# Editing a minibinder against a DUF4160 protein

Target, a DUF4160 domain-containing protein from the Terrabacteria group: MPLIAQFRGISIYMYTEPNAPHHLPHFHTYYGEYSATFTLMPPETLEGALPRTQLRLVLAWAELYRSEIEENWRLVQAGKLPQRIPGI

Starting binder, 92 residues: MSEEERLRRLRDRMEALRERVESSEDAERIRERLADQMLAVLERDGGDDEAAADAERKLKKLAKADPTSFYTVAALLFDDDDLDEFERAVSQ

Predicted starting complex, target first:
Amino acid sequence: MPLIAQFRGISIYMYTEPNAPHHLPHFHTYYGEYSATFTLMPPETLEGALPRTQLRLVLAWAELYRSEIEENWRLVQAGKLPQRIPGI
Amino acid sequence: MSEEERLRRLRDRMEALRERVESSEDAERIRERLADQMLAVLERDGGDDEAAADAERKLKKLAKADPTSFYTVAALLFDDDDLDEFERAVSQ
Repeated sequence: MPLIAQFRGISIYMYTEPNAPHHLPHFHTYYGEYSATFTLMPPETLEGALPRTQLRLVLAWAELYRSEIEENWRLVQAGKLPQRIPGI
Repeated sequence: MSEEERLRRLRDRMEALRERVESSEDAERIRERLADQMLAVLERDGGDDEAAADAERKLKKLAKADPTSFYTVAALLFDDDDLDEFERAVSQ
């Protein structure tokens, strides 16, 4: 799984899921035992859950780096590797 | 209070603050001060120095070019105490 960011114990990945039940642009997050997925436009929780603090951090990060995340989605959908994005 | 209710309340407080700031002739300068407080919040909570430098650049750019996104980020980062502190600073 391509890692696109890692900060404050949160790992964020972006990859294709041809058989997913949805086709929304999204990314995957992990924090300890927690996992969640988020939409890109706008950044919102799609599935799963994170603890309150990590949820706020991911949403803030996604808004701050919105254009970089959207470009990564284009890269992944084109069969290319996404780029690492700074954390917060 | 539920976490969802708390988030809504913080967003509503931030929107009221935004209205006060954006009615000022000094709105851009005040947003720059708010960005500095946001950075302090991130550093207070254990941020990485390299990540902090890039976050500063992005926050300052949003403060100038995209205030709507800027206030969205602020509402996500600030708790009630952070908002109280900023409101006092802006009122002085």

The site centred on a helical stretch of the target from Arg52 to Glu68, where hydrophobic Leu57, Leu59, Ala60 and Leu64 lay among charged residues such as Arg56 and Glu63. The target's Arg8 loop and its tail, Pro86 to Ile88, completed the surface. All structures and outcomes here were computed, not measured. Each design was made from the incumbent, the best design so far, and compared with it.

## Around the target's Arg56 and Leu64

The T72M+F78D design was scored against the starting binder, and its predicted binding was judged worse. Met72, in binder helix 4, lay against the target's Glu63 as threonine had. Asp78, in the following loop, kept the backbone hydrogen bond to the target's Arg56. Farther off, the binder's Glu3 lost its packing and salt bridge with the target's Arg52. That loss may have mattered, but could not be traced to either edit.

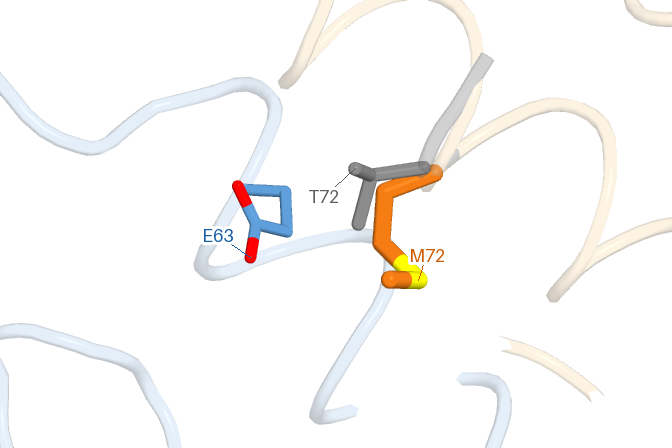
T72M beside the target's Glu63, with the old side chain in gray, the new one in orange and target residues in blue. The close-ups each come from a single predicted structure, whose polar contacts are dashed; the description keeps to bonds found in a majority of the models.

After R6W+L77T, the binder was predicted to have about the same affinity as the incumbent. In helix 1, Trp6 replaced an arginine that sat near the target's like-charged Arg56, and it packed against both that residue and Arg52. In helix 4, Thr77 gave up leucine's contact with the target's Ala60 and its backbone hydrogen bond to Arg56, although the binder's Ala75 picked up such a bond. Gains and losses may have cancelled.

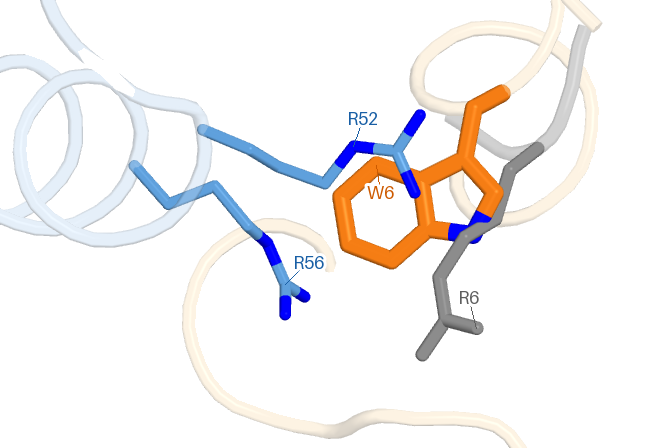
R6W with the target's Arg52 and Arg56.

Design L62M+D79S behaved in the model as a binder roughly equivalent to the incumbent. Met62, in helix 3, covered the target's Leu64 as leucine had, suggesting that either sizeable hydrophobic side chain could serve. Binder loop position 79 only grazed the target's Arg56, whether as aspartate or serine.

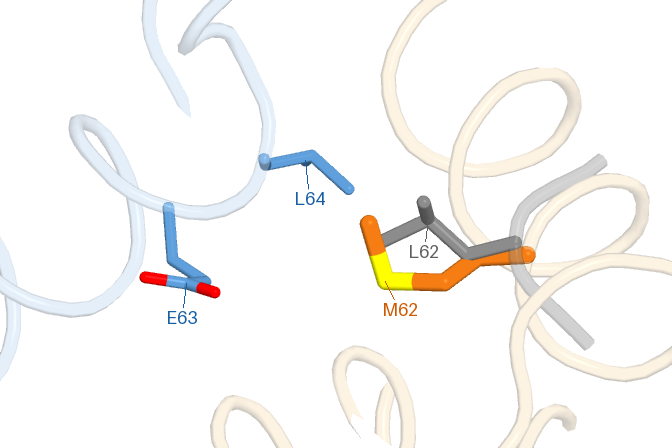
L62M with the target's Glu63 and Leu64.

Against the target, E3Q+K58R left predicted binding about unchanged. Gln3, in helix 1, lost the salt bridge to the target's Arg52 but still leaned on it and also reached Leu55. Arg58, in helix 3, preserved lysine's packing on the target's Leu64 and Tyr65 and its salt bridge to Glu68, adding a hydrogen bond to the Leu64 backbone. Both basic residues offer a long aliphatic stem with a charged tip, which suits a hydrophobic patch bordered by an acid. The starting binder remained the incumbent.

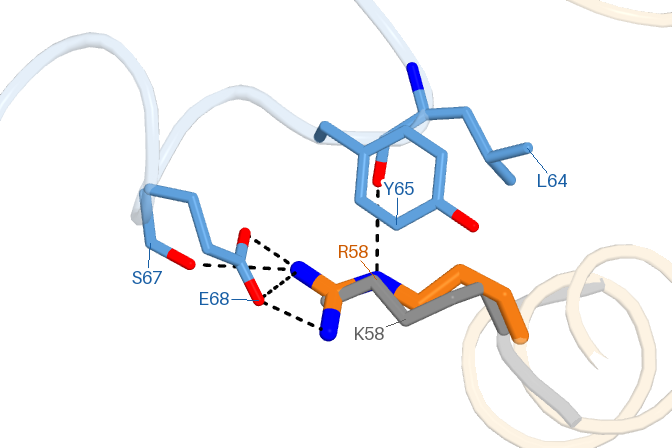
K58R with the target's Leu64, Tyr65, Ser67 and Glu68.

## Binder helices 2 and 3

When D45M+D54R was scored against the incumbent, its predicted binding was judged better. Aspartate 45, in helix 2, had offered only a backbone hydrogen bond to the target's Arg8. Methionine kept that bond and extended a flexible nonpolar side chain onto the target's Arg56 and Leu57. Arg54, in helix 3, barely reached the target, giving up aspartate's hydrogen bond to Tyr65 and its contact with Pro86. The binder's Val73 gained contact with the target's Leu64, while its residues 76 and 78 lost backbone bonds to Arg56. The methionine's packing was a plausible source of the gain, though the edits were not separated. Both were carried forward.

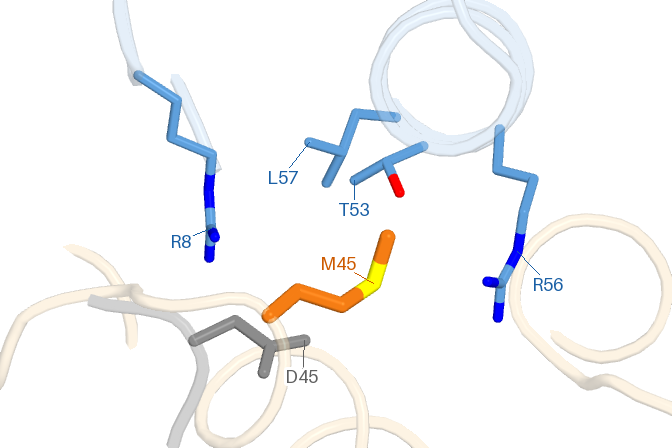
D45M with the target's Arg8, Thr53, Arg56 and Leu57.

After A51P+L62A, the model showed a loss in affinity relative to the new incumbent. Both edits fell in helix 3. Ala51 had only brushed the target's Ile88, and proline made no lasting contact. Ala62 was too short to cover the target's Leu64 as leucine and methionine had, and the binder's Met45 lost its bond to the target's Arg8. Reduced hydrophobic packing was one likely cost, and proline, lacking a backbone NH, may also have disturbed the helix.

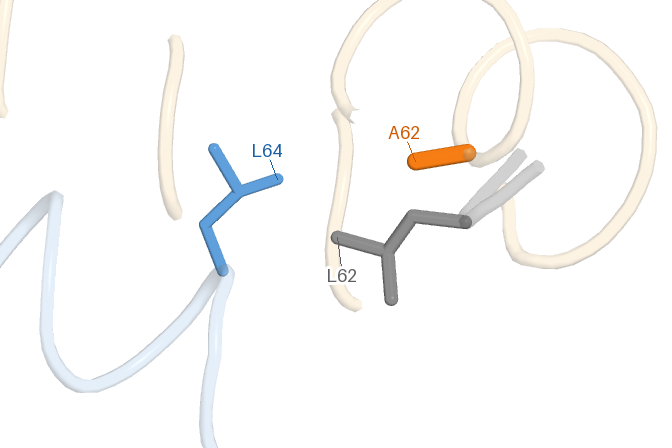
L62A with the target's Leu64.

Design M45Q+R54Y behaved as a weaker predicted binder. Gln45 held the backbone bond to the target's Arg8 but no longer packed against Arg56 or Leu57. Tyr54 gained contact with the target's Pro86, and backbone bonds to Arg56 were reshuffled at the end of binder helix 4. Glutamine is close to methionine in length, so the result suggested that nonpolar character mattered at position 45, although the tyrosine could have contributed.

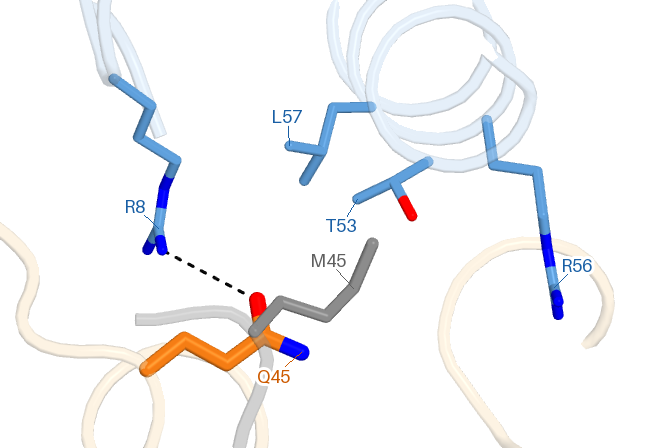
M45Q with the target's Arg8, Thr53, Arg56 and Leu57.

## The target's Ala60 patch and tail

Against the target, L76E+F78Y made for a worse binder in the prediction. Leu76, in helix 4, had rested on the target's Leu59 and Ala60. Glutamate retained the Leu59 contact and gained a backbone bond to Arg56, but left Ala60. Tyr78 made no steady contact where phenylalanine had made little. A carboxylate was probably a poor match for this nonpolar patch, even with an arginine nearby.

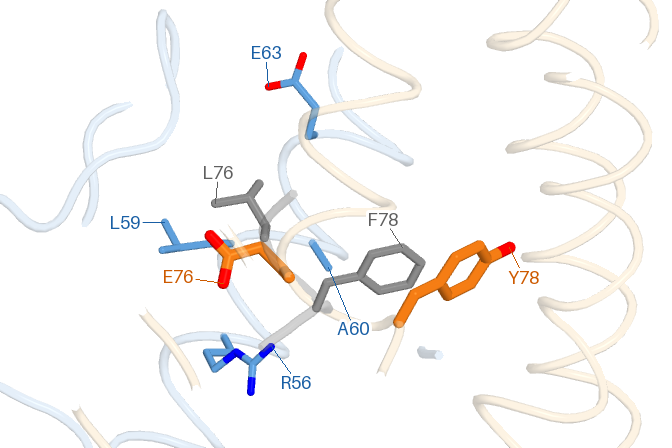
L76E+F78Y with the target's Arg56, Leu59, Ala60 and Glu63.

The G46W+K58I design was scored next, and its modelled binding was judged worse. Trp46 replaced a loop glycine that had barely met the target's Arg8, and it packed on Ile88 and hydrogen-bonded to that residue's backbone. Ile58 touched the target's Leu64 and Ile88 but gave up Tyr65 and the Glu68 salt bridge. The binder shifted on the target, pulling its Met45 off Leu57 and breaking its Leu42 backbone bond to Arg8. The new tail contacts apparently did not repay these losses.

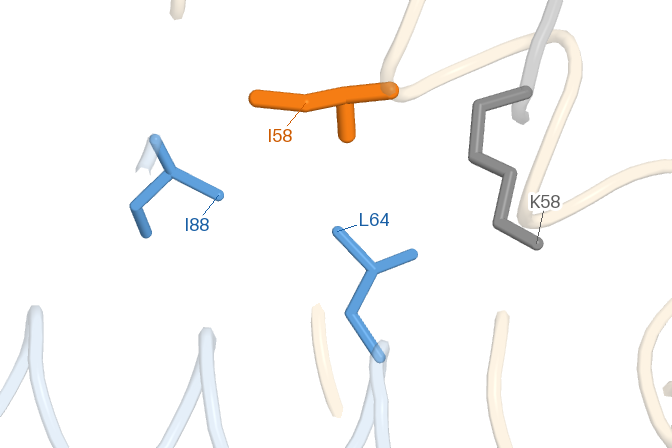
K58I with the target's Leu64 and Ile88, the old binder overlaid on the new pose.

After A55V+L76I, the binder showed a predicted gain in affinity. Ala55, in helix 3, had made no steady contact, whereas valine reached both Leu64 and Ile88 of the target. Ile76 kept leucine's hold on the target's Leu59 and Ala60 and added packing and a backbone bond with Arg56. The binder's Arg54 also settled against the target's Pro86 and hydrogen-bonded to the Gly87 backbone. These modest hydrophobic changes seemed to fill out the existing interface, though neither could be credited alone. Both joined Met45 and Arg54 in the incumbent.

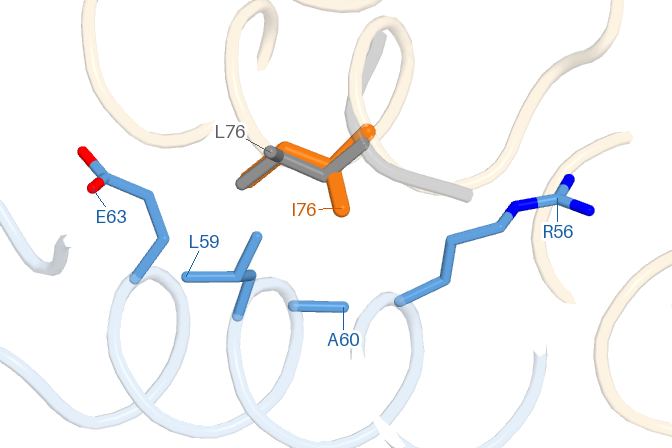
L76I with the target's Arg56, Leu59, Ala60 and Glu63.

## The target's Arg8 loop and Glu68 edge

Design M45S+F78Q behaved computationally as a compromised binder. Ser45 maintained the backbone bond to the target's Arg8 but lost Leu57. Gln78, like phenylalanine, scarcely touched the target's Arg56. Aspartate, glutamine and serine at binder position 45 had now all supported the Arg8 bond, but only methionine had packed on Leu57, which strengthened the case for that contact.

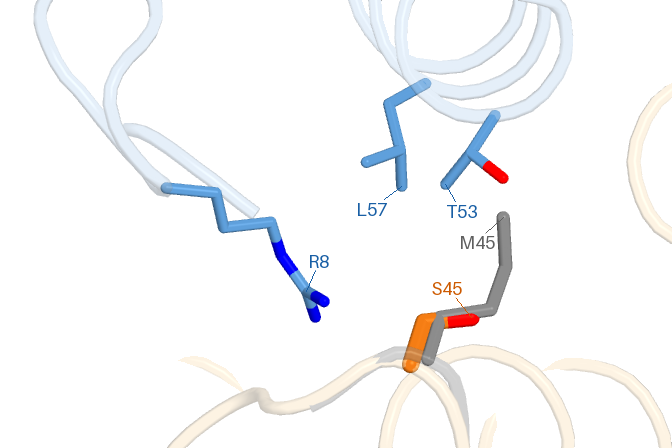
M45S with the target's Arg8, Thr53 and Leu57.

Against the target, R18Q+K58R made for an essentially unchanged binder in the model. Position 18, in helix 1, had no steady target contact before or after. Arg58 again reproduced lysine's contacts and added a hydrogen bond to the backbone of the target's Leu64. The extra bond brought no evident benefit, and Lys58 stayed.

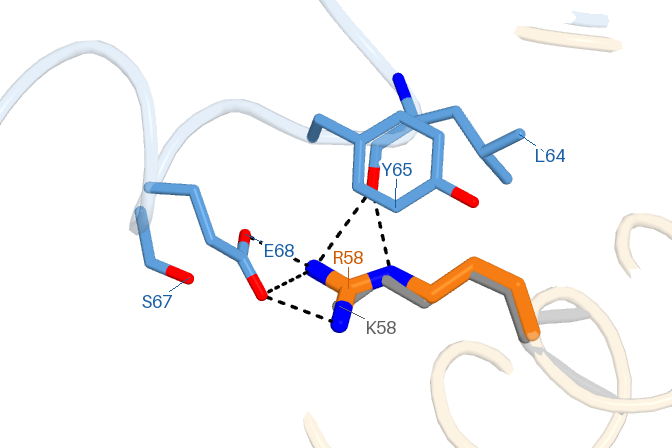
K58R with the target's Leu64, Tyr65, Ser67 and Glu68.

Scored against the incumbent, L42Y+F78Q was predicted to bind worse. Tyr42, in helix 2, traded leucine's backbone bond to the target's Arg8 for packing and a hydrogen bond with Ile88. Gln78 remained marginal, and the binder's Leu62 lost the target's Leu64. As with Trp46, an aromatic reaching the tail coincided with losses elsewhere. However, every design that replaced Phe78 had fared worse, so that residue may have had a role its sparse target contacts did not explain.

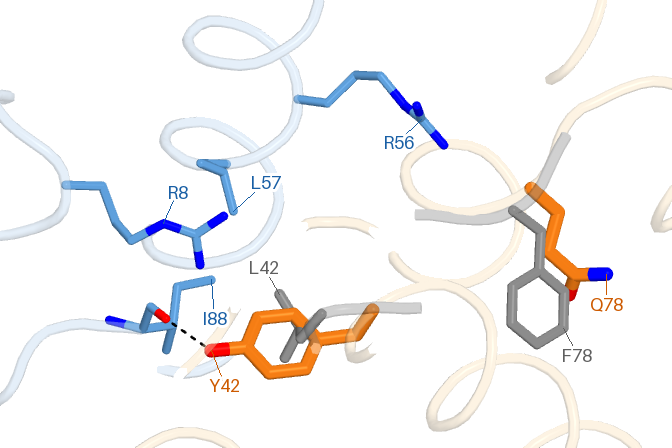
L42Y+F78Q with the target's Arg8, Arg56, Leu57 and Ile88.

## The target's Glu63 and the rim of the site

After L7Y+S69D, the binder was predicted to lose affinity. In helix 1, Leu7 had grazed the target's Leu59, and tyrosine found no stable contact. In helix 4, Ser69 had packed against and hydrogen-bonded to the target's Glu63. Aspartate removed that donor and set one negative charge beside another, a likely penalty. The binder's Val55 and Leu62 also came away from the target's Leu64.

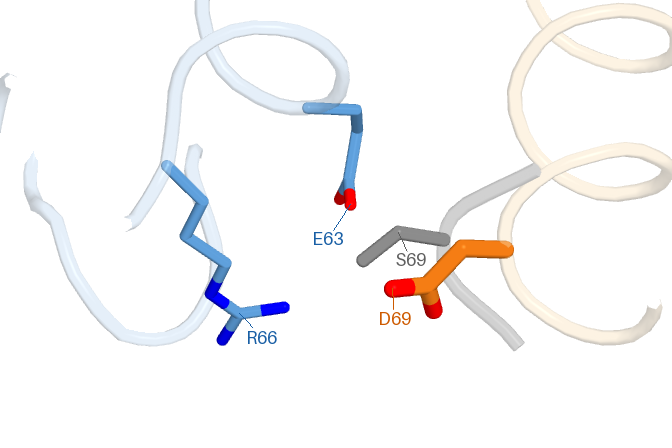
S69D with the target's Glu63 and Arg66.

Design R6K+S69N behaved as a poorer binder in the model. Lys6 kept a positive charge near the target's arginines, now beside Arg52. Asn69 hardly touched the target's Glu63 or Arg66, and the binder's Val55 and Leu62 again lost Leu64. Since asparagine is neutral, repulsion could not explain both results at position 69. Serine's small size and well-placed hydroxyl were the more likely common factor.

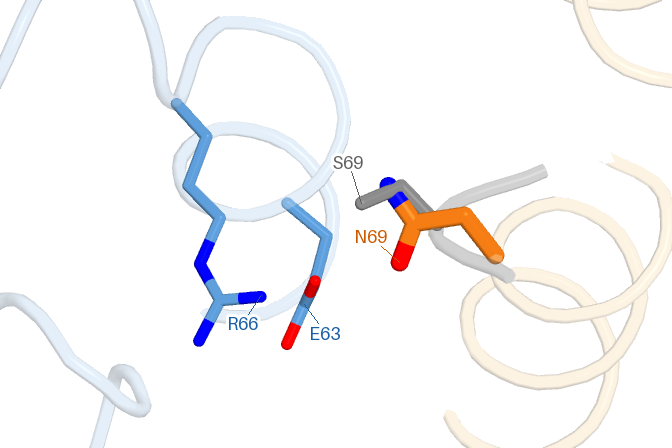
S69N with the target's Glu63 and Arg66.

Against the target, R6E+R54L gave about the same predicted binding as the incumbent. Glu6 removed the like-charge pairing with the target's Arg56 but formed no salt bridge. Leu54 kept the contact with the target's Pro86 and lost the bond to Gly87, while the binder's Leu77 lost its backbone bond to Arg56. Unless the edits offset each other, neither binder arginine was essential. The incumbent was retained.

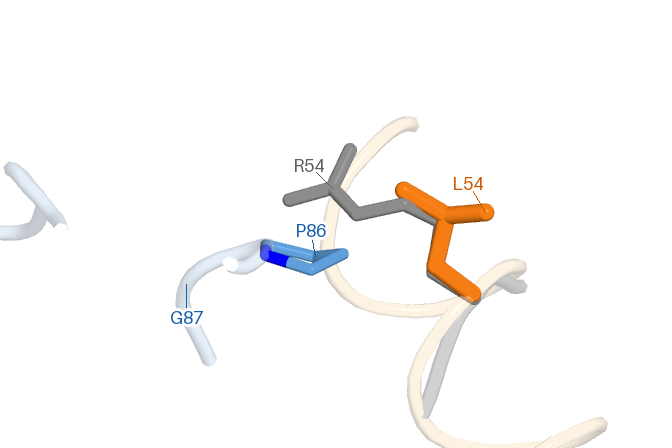
R54L with the target's Pro86 and Gly87.

## What this target wants from a binder

The best design carried D45M+D54R+A55V+L76I. It was predicted to bind better than the starting binder, with a confidently modelled interface.

Final sequence: MSEEERLRRLRDRMEALRERVESSEDAERIRERLADQMLAVLERMGGDDEAAARVERKLKKLAKADPTSFYTVAAILFDDDDLDEFERAVSQ

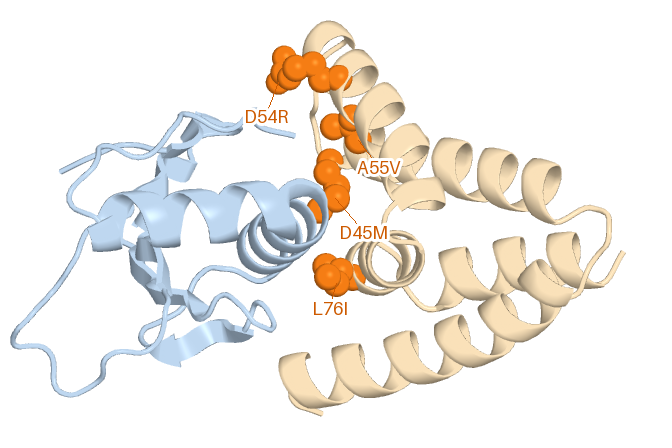
The final complex, with the target in pale blue, the binder in pale orange and side chains that differ from the start as orange spheres.

The predictions favored hydrophobic coverage of the target's central helical surface. On the binder, that meant methionine at 45 against the target's Leu57, valine at 55 against Leu64 and Ile88, and isoleucine at 76 against Leu59 and Ala60. The binder's Leu59, Val73 and a leucine or methionine at 62 completed the cover over the target's Leu64.

Around this core, the predictions favored serine at binder position 69 for the target's Glu63, and lysine or arginine at 58 for Glu68. Backbone hydrogen bonds ran from binder positions 42 and 45 to the target's Arg8, and from 76 and 77 to Arg56. Binder positions 3, 6, 18, 54 and 79 appeared more forgiving.

The predictions disfavored designs with polar residues at 45, glutamate at 76, alanine at 62, proline at 51, isoleucine at 58, aspartate or asparagine at 69, large aromatics at 42 or 46, or a replacement for Phe78. Because all edits came in pairs, these preferences remained inferences, best supported where several designs agreed, as at positions 45, 58 and 69.